The surface that this antibody Fv covered on ribonuclease VapC19, from the Terrabacteria group, had three parts: a helical face bearing arginines and small hydrophobic patches, an acidic turn leading into a strand, and a proline-rich loop near the C terminus. All structures and outcomes described here were computed with a structural model, so they are plausible predictions that no experiment has checked.

Target sequence: MKLIDTTIAVDHLRGEPAAAVLLAELINNGEEIAASELVRFELLAGVRESELAALEAFFSAVVWTLVTEDIARIGGRLARRYRSSHRGIDDVDYLIAATAIVVDADLLTTNVRHFPMFPDLQPPY

Starting Fv: VH: QVQLVQSGAEVKKPGSSVKVSCKASGYTFTDYLISWVRQAPGQGLEWIGGIYTRNGGTNYNAKFQGRVTITVDKSTTTAYMELSSLRSEDTAVYFCARSPIYKGFSRFDVWGQGTTVTVSS VL: DIQMTQSPSSLSASVGDRVTITCKASQSLDIALAWYQQKPGKAPKFLIYAADRLGSGVPDRFSGSGSGTDFTLTISSLQPEDFATYFCQQTGERVRTFGQGTKLEIK

Folding the sequences together gives this model.
């Protein structure tokens, strides 16, 4: 299972070739593309009216994960540990990190600096 | 199936070098880093360093910095560790192990069989 | 570097016993801790990640607990194949460190 964050989703919707190649490879290999419902929230909050139809089509291709109690608890602990030393990290990033831990998913993001709890994490492109 | 297969045992003299290979098969090589871990006789596990197989970036334990070089050949899905200026204290079993680059907390989920390196005069 | 200290260094137990091994970190890891099992002459085998999450195919008699600096591996009912050395490993930074190991022997 590949868990994408908002950075990967935005790159795809804006036509970044590397994101298109990544997602096509995952589909061709039979991999599940998953995302947190928090990513759905962020994408809808930022969408332009002219993009809404394409966004909904993208949503239909993704397996969506709920923010459970387990995820909320782990995300809150991560935020307490890192927010004083890493001030640019949004609450959504902590909850996405927690989602990756709970579901044991591969986290795909171009913004690895927002995931200091994952010191080995690399961008997929 | 997922495998890491290492080169055979080595007997070396002090001051020489050893290069151990680790051939990976059965998985997407570039989704995992390869680390090297050694175990001296009767001792615990000691991490030497690791390499990101996609871009060749390395991290080394400071204890080995300057004596170790870890490399990868993507075309043969093989990692290498070269340790130079060998001493008797370097006598150990050397393991390669993979760790997922994209998963949360690190884990060495697959290990090679180990390569015994003996350093004696 | 984050130092990892295991206790005890060895213990003897019988098949069916409940066994507890502890691991202490020199600084907080939150939940960034893994456990491994190693039999003589073999490579380590991955057991647990994130302090308490079992790896695939690991029997449910193994459990992990703890957060911060103090962690525990528990085997609820010891089986003959569980006699081995157990290592903890911190996973909170790129530099990896292991505990010195706990040898579990048949009584």
């Amino acid at each position: 299972m590949k868990l994408i964050d908002t950075t990967i989703a935005v790159d795809h919707l804006r036509g970044e070739p590397a994101a298109a190649v990544l997602l096509a490879e995952l589909i061709n290999n039979g991999e599940e593309i998953a995302a947190s419902e928090l990513v759905r929230f962020e994408l809808l909050a930022g969408v332009r009216e002219s993009e809404l139809a394409a966004l909904e089509a993208f949503f239909s291709a993704v397996v969506w994960t709920l923010v459970t109690e387990d995820i909320a608890r782990i995300g809150g602990r991560l935020a307490r540990r890192y927010r004083s030393s890493h001030r640019g990290i949004d609450d959504v990033d902590y909850l996405i990190a927690a989602t990756a831990i709970v579901v044991d998913a591969d986290l795909l993001t171009t913004n690895v600096r927002h995931f200091p709890m994952f010191p080995d994490l690399q961008p997929p492109y | 199936q997922v495998q890491l297969v290492q080169s055979g045992a080595e007997v070396k003299k002090p001051g020489s070098s050893v290069k151990v290979s680790c051939k990976a098969s059965g998985y997407t090589f570039t989704d995992y880093l390869i680390s090297w871990v050694r175990q001296a006789p009767g001792q615990g596990l000691e991490w030497i360093g690791g390499i990101y197989t996609r871009n060749g970036g390395t991290n080394y334990n400071a204890k080995f910095q300057g004596r170790v070089t870890i490399t990868v050949d993507k075309s043969t899905t093989t990692a290498y560790m070269e340790l130079s200026s060998l001493r008797s204290e370097d006598t150990a079993v050397y393991f390669c192990a993979r760790s997922p680059i994209y998963k949360g907390f690190s884990r060495f989920d697959v290990w090679g069989q180990g390569t015994t390196v003996t350093v004696s005069s | 570097d984050i130092q990892m200290t295991q206790s005890p260094s060895s213990l003897s137990a019988s098949v069916g016993d409940r066994v507890t091994i502890t691991c202490k970190a020199s600084q907080s890891l939150d939940i960034a801790l893994a456990w491994y099992q190693q039999k003589p002459g073999k490579a380590p085998k991955f057991l647990i990640y994130a302090a308490d999450r079992l790896g695939s195919g690991v029997p449910d008699r193994f459990s992990g607990s703890g957060s911060g600096t103090d962690f525990t591996l528990t085997i609820s009912s010891l089986q003959p194949e569980d006699f081995a050395t157990y290592f903890c490993q911190q996973t909170g930074e790129r530099v990896r460190t292991f505990g010195q190991g706990t040898k579990l022997e048949i009584k």

Binder residues carry H: or L: for the heavy or light chain, and target residues have no prefix. Numbering runs sequentially along each chain and follows no antibody scheme.

At the start, CDR-H3 lay against the turn and strand around Asp104 and Asp106. The light chain met Asp70, Arg77 and Arg81 on the helical face, and both chains reached the loop from Pro119 to Pro124. Each variant was built on the running best and compared with it, and its mutations were carried forward only if it ranked higher.

The first variant combined L:T91L and L:R94Y in CDR-L3. L:Thr91 only grazed Pro119, whereas L:Arg94 rested against that proline and hydrogen-bonded to its backbone. The pair ranked lower than the start. The leucine made no more contact than the threonine had, and the tyrosine kept the packing without the hydrogen bond. Losing that bond may have mattered, though the two mutations were not separated.

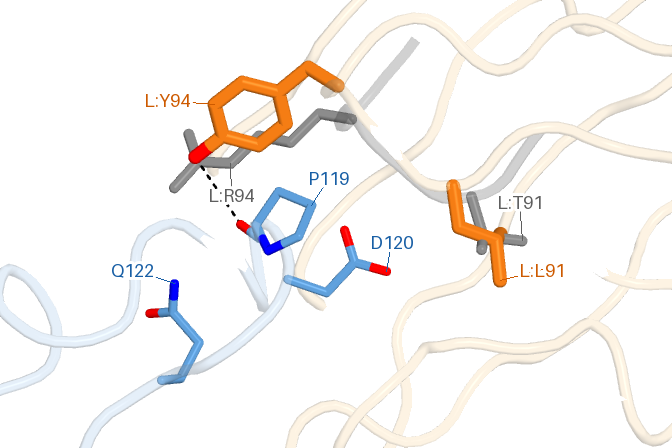
L:R94Y and L:T91L near Pro119, Asp120 and Gln122, with old side chains in gray, new ones in orange and target residues in blue. Throughout, dashed lines are the polar contacts of just the one model drawn; the text follows the consensus of the predictions, so the two can differ.

Next came H:Y52I in CDR-H2 and L:L29I in CDR-L1. H:Tyr52 had lain against Asp120 and Gln122, and the backbone of L:Leu29 had hydrogen-bonded to Arg81. This variant ranked higher and became the running best. H:Ile52 retained only the Gln122 contact, L:Ile29 kept the backbone bond, and H:Ile101 now reached Leu121. A smaller residue at H:52 perhaps let CDR-H3 settle against the loop, but either mutation could have been responsible.

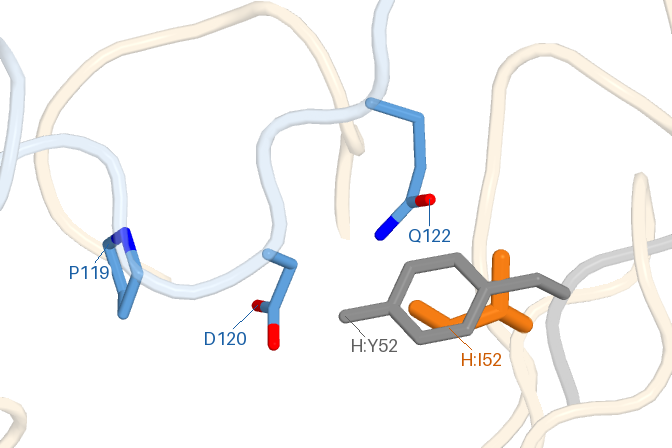
H:Y52I beside Pro119, Asp120 and Gln122.

L:I31Q was then paired with L:R96D. In CDR-L1, L:Ile31 had brushed Arg77 and Arg81, while L:Arg96 in CDR-L3 had formed a salt bridge with Asp120. The result ranked far lower. L:Gln31 gained a hydrogen bond to Arg77, but L:Asp96 had no lasting contact with the target. The likelier cause was the charge reversal, which removed a partner of Asp120 and put a like charge in its place.

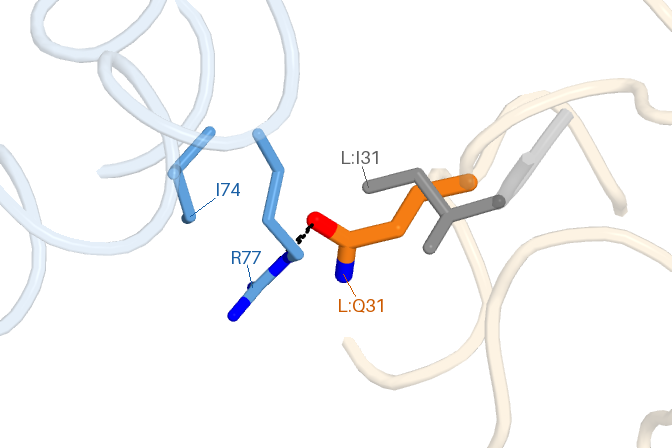
L:I31Q with Ile74 and Arg77.

H:K103L changed a CDR-H3 lysine that had formed salt bridges with Asp104 and Asp106 and a hydrogen bond to the Asp104 backbone. On its own, this mutation ranked far lower. The Fv could no longer be placed reliably on the target, so no new contacts could be described. Leucine has neither a charge nor a side-chain donor, which suggested that the acidic turn had relied on the lysine's amino group.

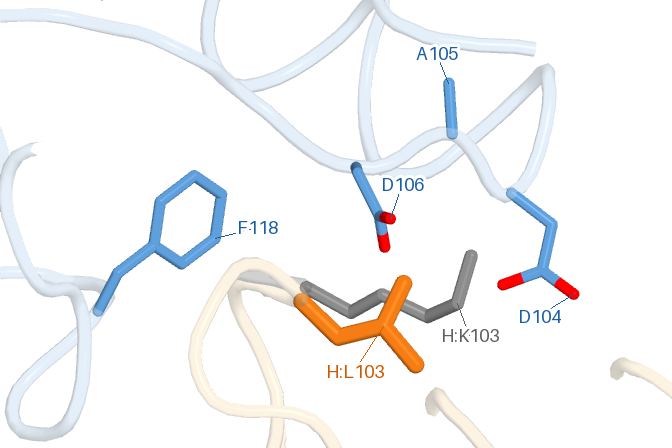
H:K103L with Asp104, Ala105, Asp106 and Phe118.

In CDR-L3, L:G92D added a side chain where glycine had made no consistent contact. The variant ranked higher, and the mutation was carried forward. L:Asp92 formed a salt bridge with Arg81, and L:Asp30 formed one with Arg77. The gain probably came from giving an idle position a way to engage the basic helical face.

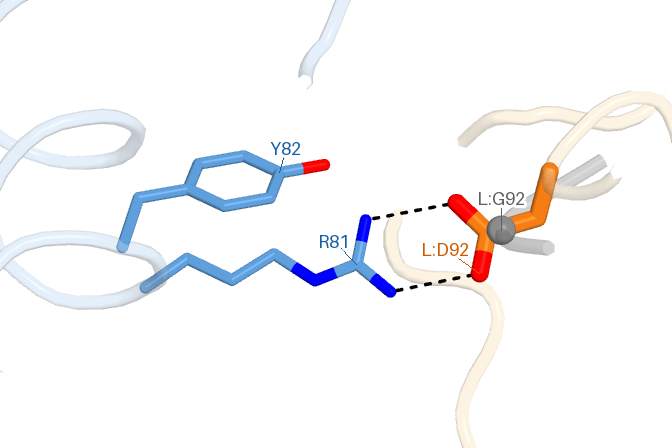
L:G92D beside Arg81 and Tyr82.

H:K103Y put an aromatic ring in place of the lysine, which in this running best paired with Asp106 and bonded to the Asp104 backbone. It ranked far lower. The tyrosine leaned on Phe118 and made neither polar interaction. Together with the leucine variant, this implied that hydrophobic bulk could not stand in for a positive charge at the acidic turn.

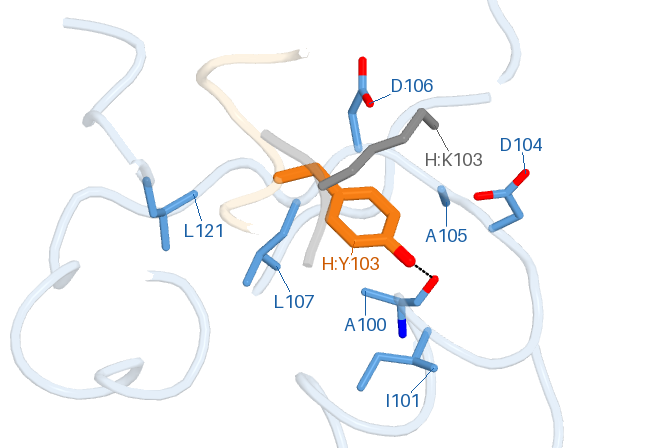
H:K103Y among Ile101, Asp104, Asp106, Leu107 and neighbouring target residues.

L:I29Q replaced a CDR-L1 isoleucine that by now only skimmed Arg81. The glutamine version ranked lower. It held no stable target contact, and the neighbouring L:Asp30 lost its salt bridge to Arg77. A hydrophobic residue here commonly points inward and supports the loop, so a polar one may have disturbed how CDR-L1 was presented.

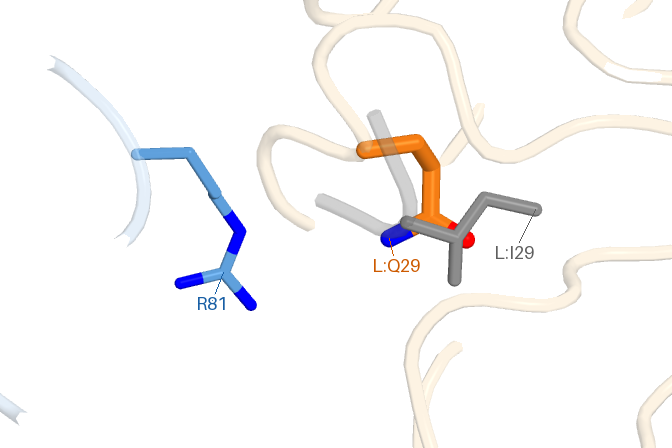
L:I29Q near Arg81.

Another variant joined H:S106K in CDR-H3 to L:R53D in CDR-L2. Both old residues had made only glancing contacts, the serine with Asp120 and the arginine with Ile74, Ile101 and Val102. Together the mutations ranked far lower. H:Lys106 met Pro119 and bonded to its backbone, but L:Asp53 fell out of contact, and packing was lost elsewhere at Asp120, Leu121 and Arg77. The lysine may have crowded the loop, or the aspartate may have been repelled by Asp70, an earlier partner of L:Arg53.

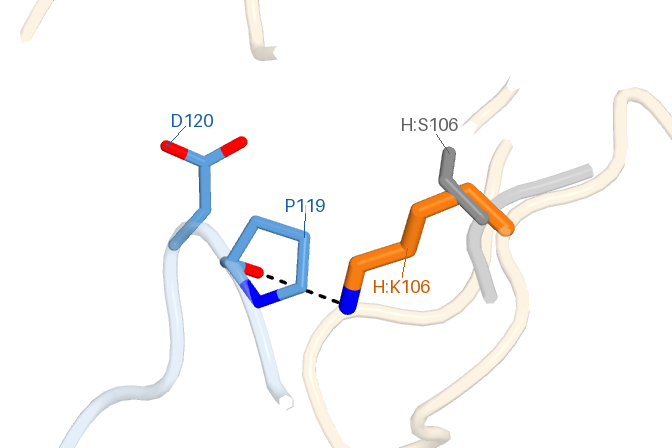
H:S106K beside Pro119 and Asp120.

L:R96Y exchanged the arginine that paired with Asp120 for a neutral ring. This ranked lower than the running best. The tyrosine made only faint contact with Pro119 and Asp120, and a new salt bridge from L:Arg94 to Asp120 apparently did not make up the difference. Both replacements at L:96 were thus consistent with a preference for positive charge.

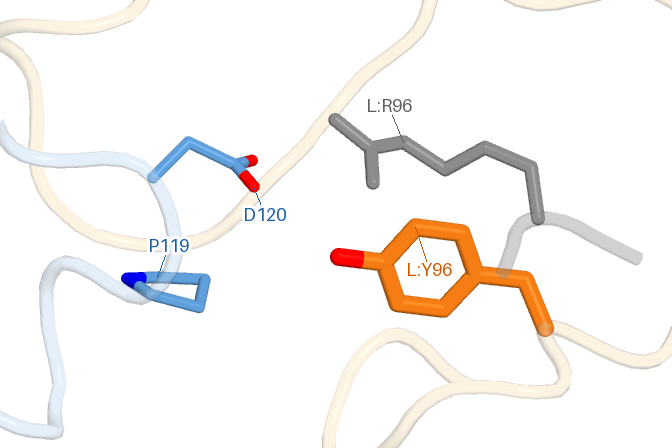
L:R96Y with Pro119 and Asp120.

H:I52Y restored the starting tyrosine, this time alongside L:R94T. H:Ile52 had touched Gln122, and L:Arg94 had held Pro119 through packing and a bond to its backbone. The combination ranked lower. The tyrosine again covered Asp120 and Gln122, but H:Leu33 lost Asp120, H:Asn55 lost its hydrogen bond to Gln122, and the short threonine scarcely reached the loop. Either the added bulk at H:52 or the lost reach at L:94 could have accounted for the drop.

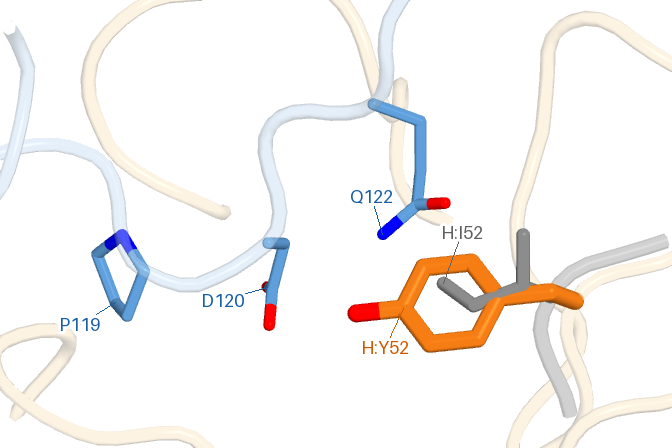
H:I52Y near Pro119, Asp120 and Gln122.

H:P100S in CDR-H3 came with L:D92L. The proline had made no regular target contact, while the aspartate had paired with Arg81. The variant ranked higher and took over as the running best. H:Ser100 hydrogen-bonded to Asp106, H:Ile101 gained a backbone-to-backbone bond with Leu121, and H:Arg54 bonded to the Pro123 backbone. L:Leu92 lay against Arg81, whose long side chain offers nonpolar surface as well as charge. Removing the proline may have freed CDR-H3 to fit more closely, although the credit could not be divided. The salt bridge at L:92 was evidently dispensable in this setting.

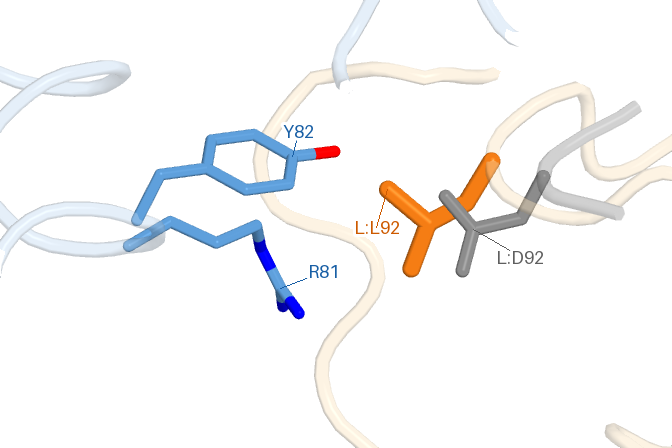
L:D92L beside Arg81 and Tyr82.

The framework mutation L:Y49H was combined with L:R94N. L:Tyr49 had covered Ile101 and Asp104 and bonded to the Ile101 backbone, and L:Arg94 had engaged both Pro119 and Asp120. The ranking hardly moved, so neither was kept. Histidine still sat against Asp104 and asparagine against Pro119, without the old polar bonds. This argued against treating the hydrogen bond from L:Arg94 as essential.

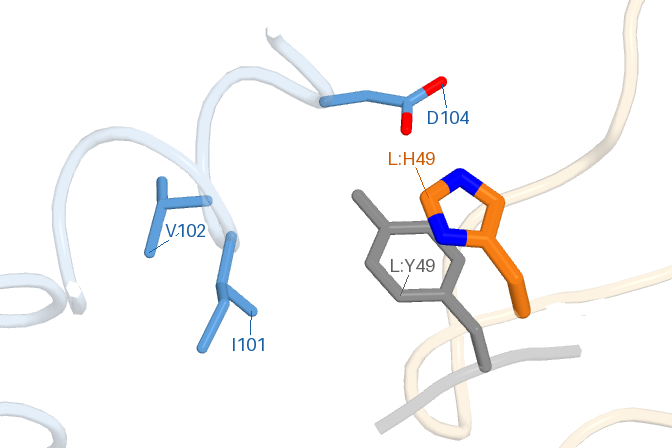
L:Y49H with Ile101, Val102 and Asp104.

H:R54Y and L:L92Y introduced tyrosines where a CDR-H2 arginine had bonded to the Pro123 backbone and a leucine had rested on Arg81. This variant ranked about level with the running best, which stayed in place. H:Tyr54 packed against Gln122, while L:Tyr92 kept the Arg81 contact and added a bond through its own backbone. Hydrogen bonds to Asp106, Leu121 and Gln122 disappeared elsewhere, so gains and losses may have cancelled.

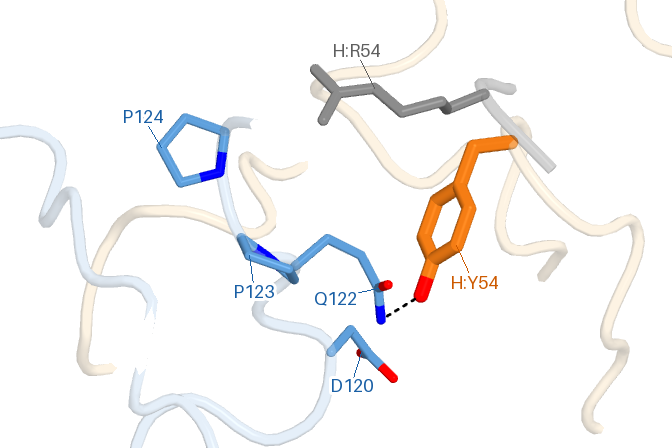
H:R54Y near Asp120, Gln122, Pro123 and Pro124.

H:L33Y in CDR-H1 was tried with H:I52L. H:Leu33 had pressed on Asp120, and H:Ile52 had been at the edge of contact with Asp120 and Gln122. The rank was essentially unchanged, and the mutations were left behind. H:Tyr33 added hydrogen bonds to Gln122 and the Asp120 backbone, H:Leu52 met Gln122, and the backbone bond of H:Ile101 shifted from Leu121 to Gln122. The loop seemed to accept several comparable arrangements.

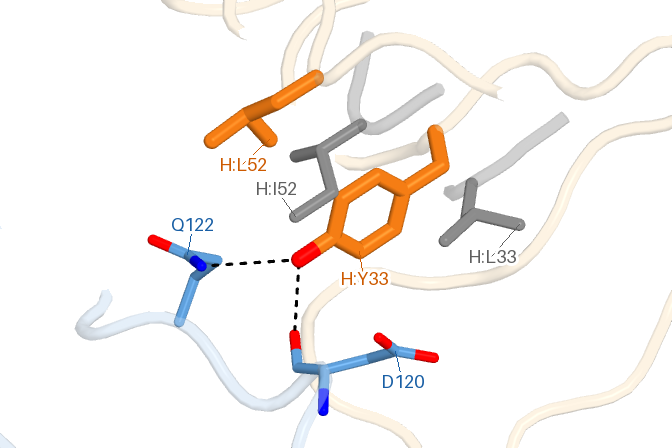
H:L33Y and H:I52L beside Asp120 and Gln122.

The best design overall therefore differed from the start by H:Y52I, H:P100S, L:L29I and L:G92L, the last reached by way of aspartate. It ranked far higher than the starting Fv, and its interface was predicted with confidence.

Final Fv: VH: QVQLVQSGAEVKKPGSSVKVSCKASGYTFTDYLISWVRQAPGQGLEWIGGIITRNGGTNYNAKFQGRVTITVDKSTTTAYMELSSLRSEDTAVYFCARSSIYKGFSRFDVWGQGTTVTVSS VL: DIQMTQSPSSLSASVGDRVTITCKASQSIDIALAWYQQKPGKAPKFLIYAADRLGSGVPDRFSGSGSGTDFTLTISSLQPEDFATYFCQQTLERVRTFGQGTKLEIK

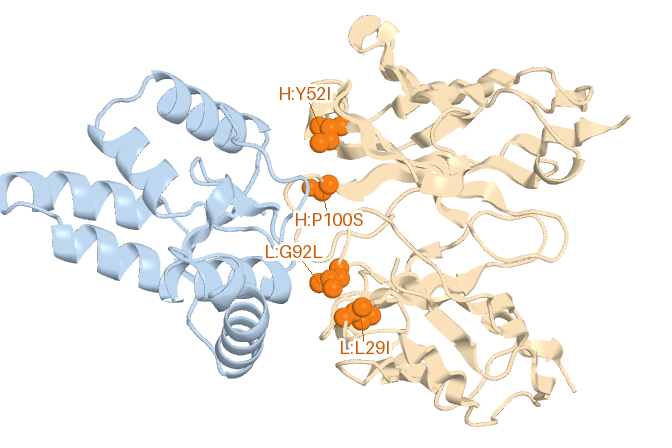
The whole final complex, with the target in pale blue, the binder in pale orange and side chains that differ from the start as orange spheres.

The predictions most clearly favored lysine at H:103, facing Asp104 and Asp106. Around it, H:Arg107 paired with Asp104, H:Ser100 bonded to Asp106, H:Tyr102 joined the strand backbone at Leu107, and H:Phe105 covered Ile101, although none of these was tested alone. On the helical face, the favored arrangement had a side chain at L:92 able to reach Arg81 by charge or packing, a hydrophobic residue at L:29, an acid at L:30 for Arg77 and arginine at L:53 near Asp70. Toward the C-terminal loop, the predictions leaned to an aliphatic residue at H:52 and preferred arginine at L:96, even though L:Arg94 held the Asp120 salt bridge in the final design.

The changes to avoid, by these predictions, were leucine or tyrosine at H:103, glutamine at L:29 and loss of the positive charge at L:96. Aspartate at L:53 or L:96 and lysine at H:106 also warranted caution, having appeared in paired mutations that ranked far lower.